Editing a nanobody against a DUF2922 protein

The target was a DUF2922 domain-containing protein from Acetobacterium, possibly a single domain of it: MAEFKLAMVFKNAVDKNVSMTIPDVKPTVTQAEAVALMDTILTTGIFTPNNIAMVSKVDCKMVETTTSDFYNVP

The starting binder was a nanobody, numbered here sequentially rather than by an antibody scheme: EVQLVESGGGLVQAGESLRLSCAASGSKGEVQLNGWYRQPPGKQREGVAAIFAFGLTLYAESVKGRFAISKANAKNTVYLQMNSLRPEDTAVYYCKVLVGNRLYWGQGTQVTVSS

Backbone model:
Amino acid sequence: MAEFKLAMVFKNAVDKNVSMTIPDVKPTVTQAEAVALMDTILTTGIFTPNNIAMVSKVDCKMVETTTSDFYNVP
Amino acid sequence: EVQLVESGGGLVQAGESLRLSCAASGSKGEVQLNGWYRQPPGKQREGVAAIFAFGLTLYAESVKGRFAISKANAKNTVYLQMNSLRPEDTAVYYCKVLVGNRLYWGQGTQVTVSS
Repeated sequence: MAEFKLAMVFKNAVDKNVSMTIPDVKPTVTQAEAVALMDTILTTGIFTPNNIAMVSKVDCKMVETTTSDFYNVP
Repeated sequence: EVQLVESGGGLVQAGESLRLSCAASGSKGEVQLNGWYRQPPGKQREGVAAIFAFGLTLYAESVKGRFAISKANAKNTVYLQMNSLRPEDTAVYYCKVLVGNRLYWGQGTQVTVSS
């Protein structure tokens, strides 16, 4: 079973990186959708971690995790 | 013109739950974001939760696992389910909408959590 998350990094107004993550995303999320989501966060200013504004995008990754079951209790 | 009306606030005990509602009316367009932010007493506003046009949701670390944002598209209403409430969740809660490249917010609803 594969699980996906969207891992984003922004730069804040004091030049520090800020990470935000969305778990359990569908693997069909496109690059364009992910970048638009980041732009929307910047435009709306809805999230300001540590009360410091985010000013730019740094990184956006789709992270896949695969788990193999070797034994499960019936 | 879009108008937002928040409801569902109130006084509750720590550990209890509330569900906030944000009903939107007025001009229609493509909704890019629905979200909630709050202003605790004597503190700056902070983002709580957001749901985006393609259904992805994002939460502040302080509420992750306790709050859930959802949307009823047929009712043009966004909900914030708040579980396991704590006194530090006390704040005026505002909904925010980005639609038609314009940003709208409501007048807020008070949530008070007593210990």

The site on the target comprised a helical face (Glu33, Leu37, Thr40, Ile41, Thr43, Thr44), neighboring strands (Leu6, Met8, Met20, Ile22) and loops (Val25, Val29, Gly45, Ile46, Phe47). The binder met it with its three variable loops, CDR1 to CDR3, and part of its framework. All structures were modeled rather than measured, so every effect on binding is a prediction. Each mutant was made from, and compared with, the best design so far, called the template.

After phenylalanine went in place of Leu103 in CDR3, the binder was predicted to hold the target more loosely than the template did. Leucine had rested on target Thr44, and the ring reached Thr43 as well. However, binder Leu33 lost target Ile46, while binder Lys96 and Leu98 lost their hydrogen bond and packing, respectively, with Thr44. The added reach apparently did not pay.

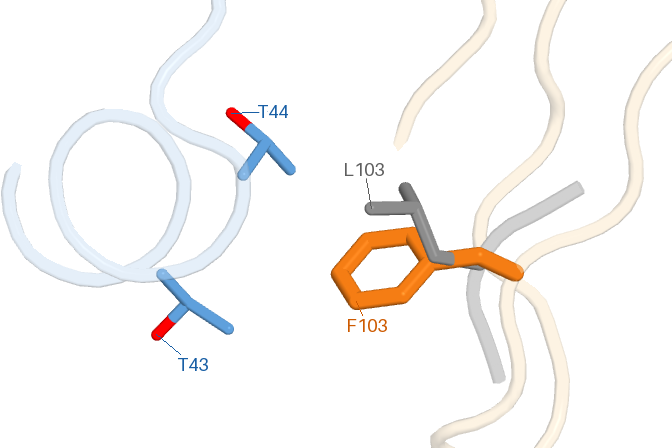
Phenylalanine in place of Leu103 beside target Thr43 and Thr44, with the old side chain gray, the new one orange and target residues blue. Only one of the repeated predictions is pictured each time, with dashes for its possible hydrogen bonds; the discussion ignores those that don't recur across predictions.

Next to the template, the mutant with leucine in place of Phe52 in CDR2 was predicted to bind far worse. The ring had lain against Leu37, Thr40 and Ile41 of the target helix, and without it no reliable complex emerged. Leucine is also hydrophobic, so the ring's size and flat shape probably mattered.

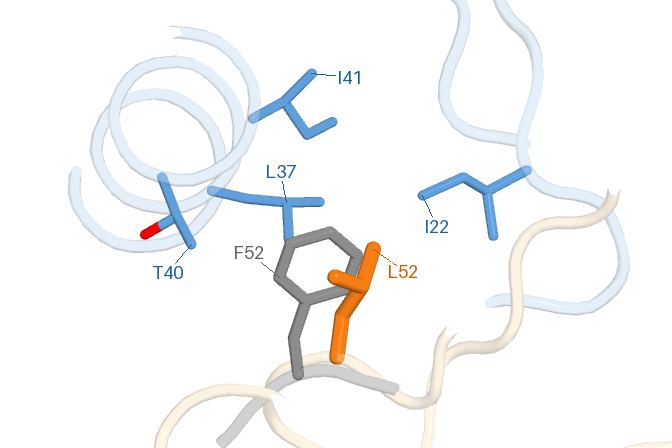
Leucine in place of Phe52, with target Ile22, Leu37, Thr40 and Ile41.

Serine in place of Leu33 in CDR1 made for a much worse binder in the prediction. Leucine had covered target Thr40 and Ile46, whereas the mutant could not be placed with confidence. A short, polar side chain would likely leave that surface uncovered.

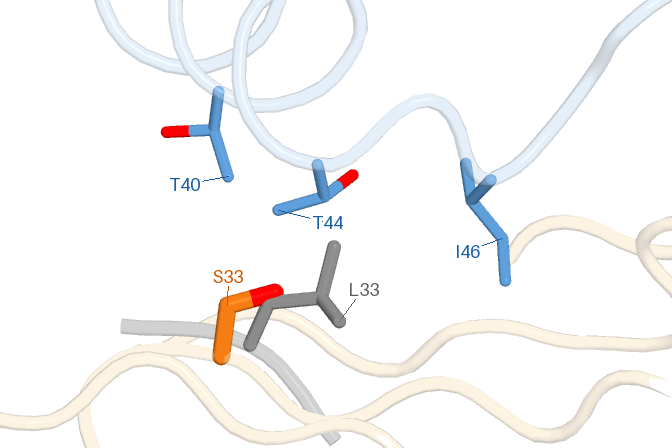
Serine in place of Leu33, with target Thr40, Thr44 and Ile46.

With asparagine in place of Leu98 in CDR3, the computed hold was looser than the template's. Leucine had packed against target Thr44, which asparagine only grazed, and binder Leu103 lost that residue too. Threonine carries a methyl group as well as a hydroxyl, and here it seemed to prefer a nonpolar partner.

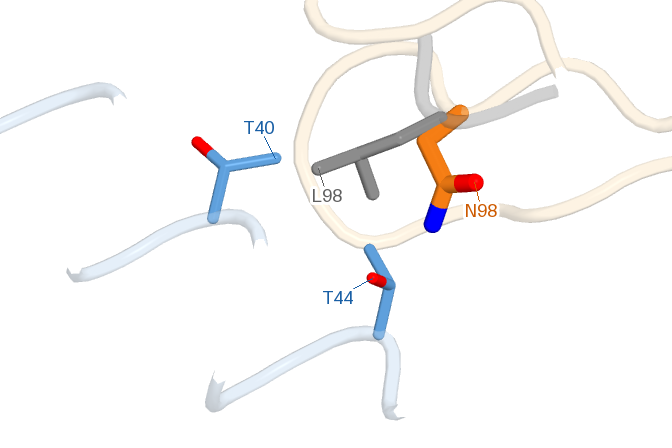
Asparagine in place of Leu98, with target Thr40 and Thr44.

Compared with the template, the mutant carrying methionine in place of Phe52 was expected to bind worse. Methionine kept target Leu37 and Thr40 but missed Ile41. Binder Leu33, Phe54 and Leu58 also lost target Ile46, Leu37 and Met8, respectively. A flexible chain seemed only a partial substitute for the ring.

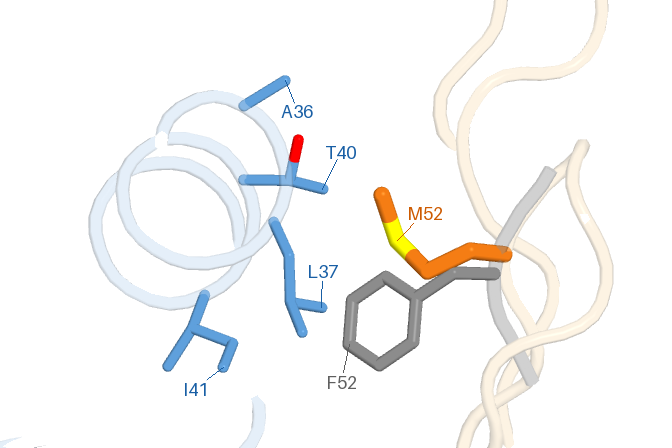
Methionine in place of Phe52, with target Ala36, Leu37, Thr40 and Ile41.

Isoleucine in place of Leu33 gave a far poorer predicted binder. No dependable pose remained to replace leucine's packing on target Thr40 and Ile46. The two side chains are isomers, so isoleucine's branch beside the backbone may have been the obstacle.

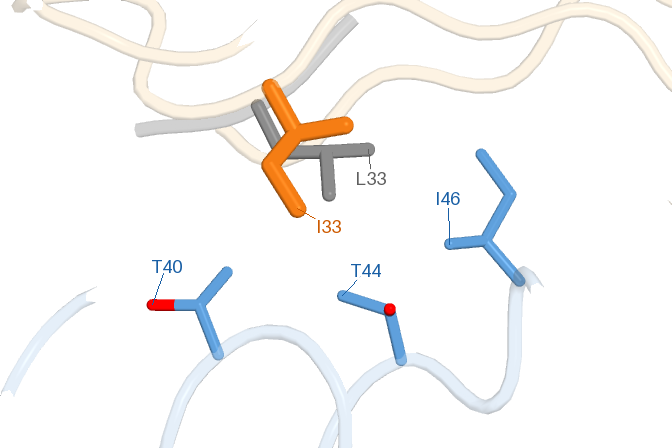
Isoleucine in place of Leu33, with target Thr40, Thr44 and Ile46.

After tryptophan went in place of Ala50 in CDR2, the modeled grip was weaker than the template's. Alanine had touched target Phe47. Tryptophan kept that contact, reached target Pro49 and hydrogen-bonded to the Ile46 backbone, but the whole pose shifted. Binder Tyr37 gained hydrogen bonds to the target backbone, binder Gly47 traded its backbone bond with Ile46 for one with Pro49, and binder Leu33 and Phe52 both left target Thr40. The bulk probably displaced the binder from a better fit.

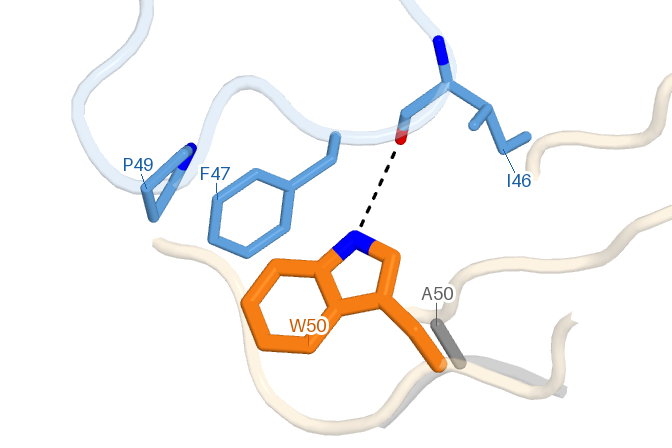
Tryptophan in place of Ala50, with target Ile46, Phe47 and Pro49 and the old binder laid onto the new pose.

Next to the template, the mutant with tryptophan in place of Phe54 in CDR2 was predicted to bind far worse. Phenylalanine had leaned on target Glu33 and Leu37, but the mutant found no convincing pose. The larger ring system may have lacked room.

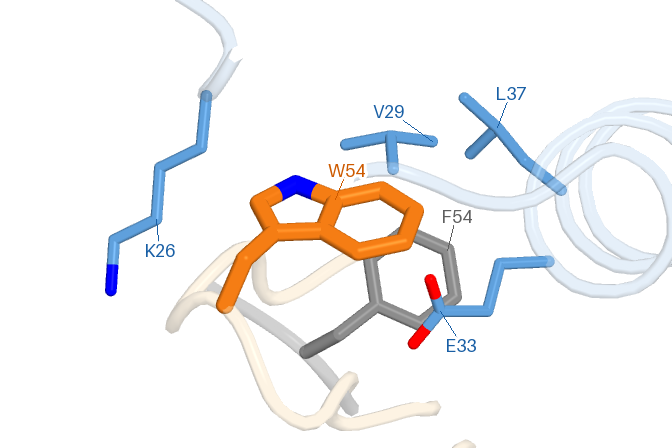
Tryptophan in place of Phe54, with target Lys26, Val29, Glu33 and Leu37.

Glutamine in place of Leu103 made for a better predicted binder, and this mutant became the template. Leucine's packing on target Thr44 vanished, and glutamine made no lasting contact. Binder Leu33, Lys96 and Leu98 lost the same contacts as with phenylalanine here, so those losses cannot account for the opposite outcomes. A polar residue might suit a partly exposed position, but the contacts did not explain the gain.

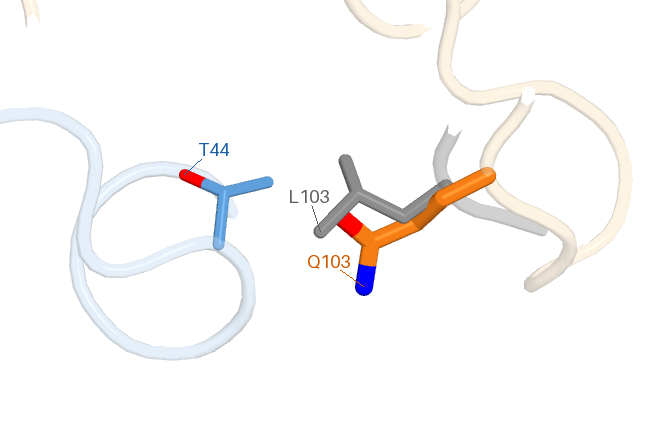
Glutamine in place of Leu103, with target Thr44.

With lysine in place of Phe54, tyrosine in place of Leu56 and histidine in place of Thr57, all in CDR2, the binder was expected to hold on more loosely than the template. Lysine swapped packing on target Glu33 and Leu37 for a salt bridge to Glu33. Tyrosine kept target Ile22, Val25 and Val29 and hydrogen-bonded to the Lys26 backbone, but also gave up Leu37. Histidine, like threonine, merely brushed the target. The polar gains may not have repaid the lost packing, though no single edit could be blamed.

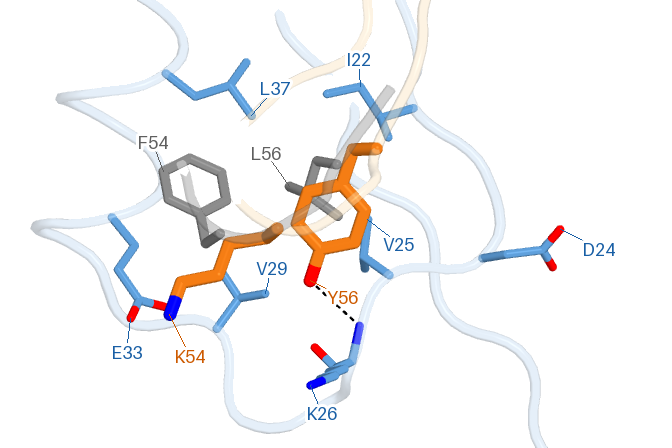
Tyrosine in place of Leu56 and lysine in place of Phe54, with target residues including Ile22, Val25, Lys26, Val29, Glu33 and Leu37.

Relative to the template, the mutant with glutamine in place of Gly35 in CDR1 was computed to bind far worse. Glycine had just skimmed target Ile46, and the mutant had no trustworthy pose. There was perhaps no space for a side chain.

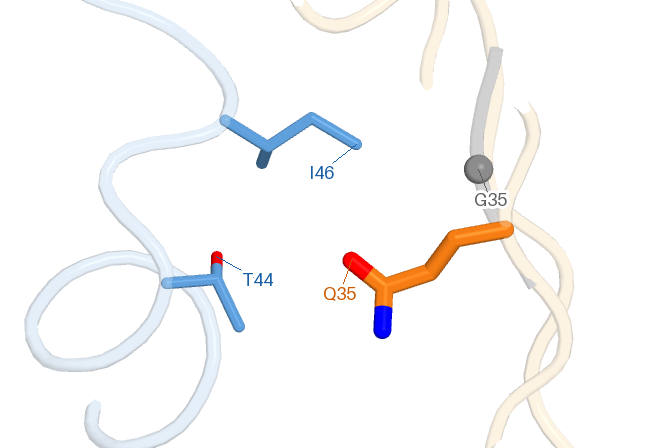
Glutamine in place of Gly35, with target Thr44 and Ile46.

Methionine in place of Leu58 in CDR2 left predicted binding about unchanged, and the template stayed. Leucine had sat among target Met8, Met20, Ile22, Ile41 and Phe47, and methionine kept all but Met20. Elsewhere, binder Leu33 and Leu98 regained their lost packing and binder Tyr37 hydrogen-bonded to the target Thr44 backbone, while binder Leu56 lost target Val29. This oily patch seemed to accept either side chain.

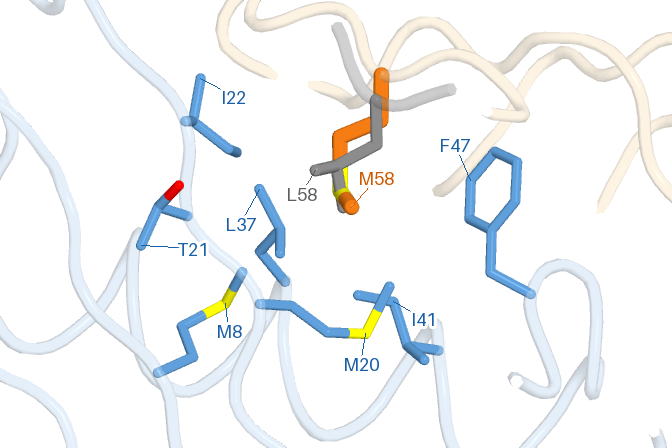
Methionine in place of Leu58, with target residues including Met8, Met20, Ile22, Ile41 and Phe47.

After threonine went in place of Gly35, phenylalanine in place of Tyr59 and arginine in place of Lys96, the predicted hold was far looser than the template's. The old residues had only brushed target Ile46, Phe47 and Thr44, respectively, yet the mutant could not be positioned reliably. Crowding at binder position 35 would agree with the glutamine result, but the edits were not separated.

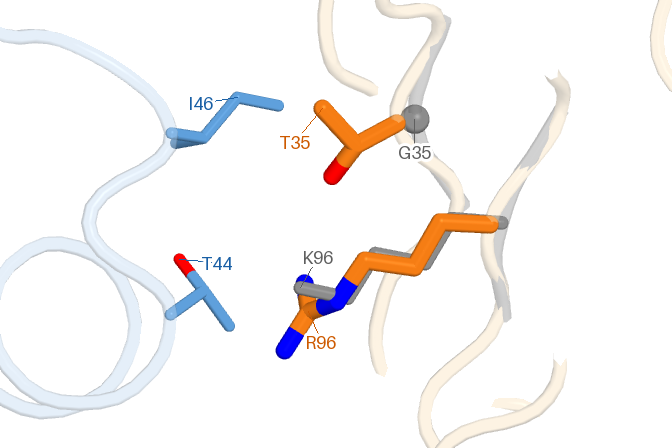
Arginine in place of Lys96 and threonine in place of Gly35, with target Thr44 and Ile46 and the mutant laid onto the template's pose.

Next to the template, the mutant with valine in place of Phe54 was predicted to bind better, and it became the new template. Valine kept target Glu33 and exchanged Leu37 for Val29, while binder Leu33 recovered target Ile46. Together with the tryptophan result, this suggested that a compact nonpolar group fitted best where the target's loop met its helix.

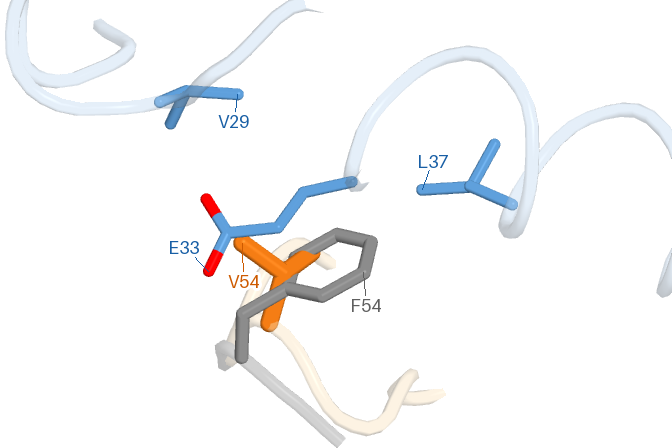
Valine in place of Phe54, with target Val29, Glu33 and Leu37.

Phenylalanine in place of Leu56 made for a far worse binder in the model. The ring retained leucine's partners, target Ile22, Val25, Val29 and Leu37, and added Leu6. Binder Leu33 gained target Thr44, while binder Val54 lost target Val29. Crowding was possible, but the contacts did not explain so large a drop.

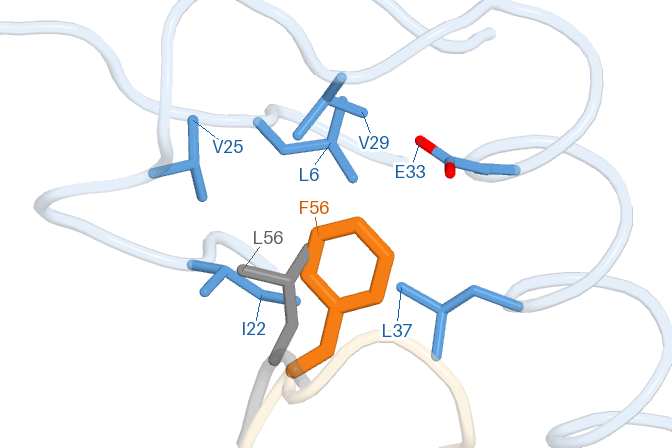
Phenylalanine in place of Leu56, with target Leu6, Ile22, Val25, Val29, Glu33 and Leu37.

With tyrosine in place of Phe52, the binder was expected to hold on much more loosely than the template. The packing on target Leu37, Thr40 and Ile41 gave way to an uncertain pose. Tyrosine adds only a hydroxyl, which may have clashed or been buried without a partner.

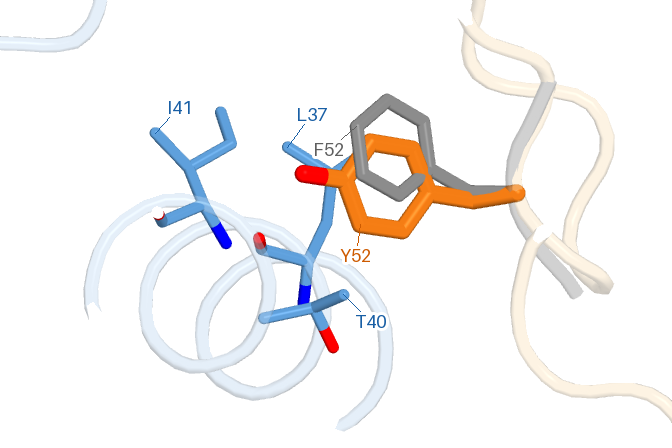
Tyrosine in place of Phe52, with target Leu37, Thr40 and Ile41 and the mutant laid onto the template's pose.

Beside the template, the mutant with methionine in place of Leu33, methionine in place of Leu58 and phenylalanine in place of Leu98 was predicted to bind better, and all three edits were kept. Met33 added target Thr44 to Thr40 and Ile46. Met58 added target Met8 and Ile41 to the Met20, Ile22 and Phe47 that leucine touched in this template. Phe98 packed on target Thr40, Thr43 and Thr44, where leucine had made only glancing contact, and binder Gln103 now met Thr44. Fuller coverage of the helix plausibly helped, but credit could not be divided, and Met58 alone had been neutral in an earlier template.

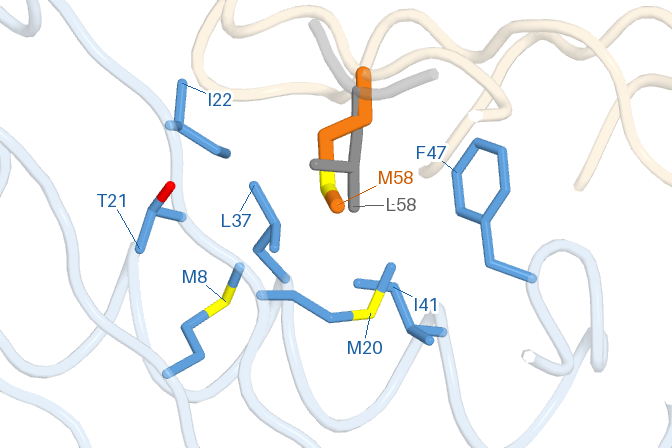
Methionine in place of Leu58, with target residues including Met8, Met20, Ile22, Ile41 and Phe47.

That mutant was the best overall, with a confidently modeled interface and far better predicted binding than the start. It carried Met33, Val54, Met58, Phe98 and Gln103: EVQLVESGGGLVQAGESLRLSCAASGSKGEVQMNGWYRQPPGKQREGVAAIFAVGLTMYAESVKGRFAISKANAKNTVYLQMNSLRPEDTAVYYCKVFVGNRQYWGQGTQVTVSS

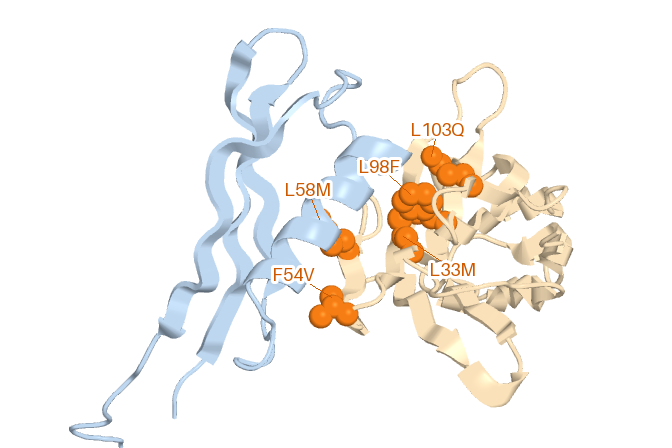
The whole final complex, with the target pale blue, the binder pale orange and side chains that differ from the start as orange spheres.

The predictions favored a closely fitted, mostly nonpolar surface against this target. CDR2 carried much of it, with phenylalanine at 52 on target Leu37, Thr40 and Ile41, compact valine at 54, leucine at 56, and leucine or methionine at 58 in the patch around target Ile22 and Phe47. The target's helical threonines suited leucine or methionine at binder position 33 and leucine or phenylalanine at 98, the latter choices tested only together. Glutamine was preferred at 103, where it finally hydrogen-bonded to the target Thr43 backbone. Near target Ile46 and Phe47, the models favored keeping binder Gly35 and Ala50 small and preserving the backbone bond from binder Gly47. They disfavored every tested replacement of binder Phe52, serine or isoleucine at 33, asparagine at 98, tryptophan at 50 or 54, and phenylalanine at 56 or 103, even where the extra bulk added contacts.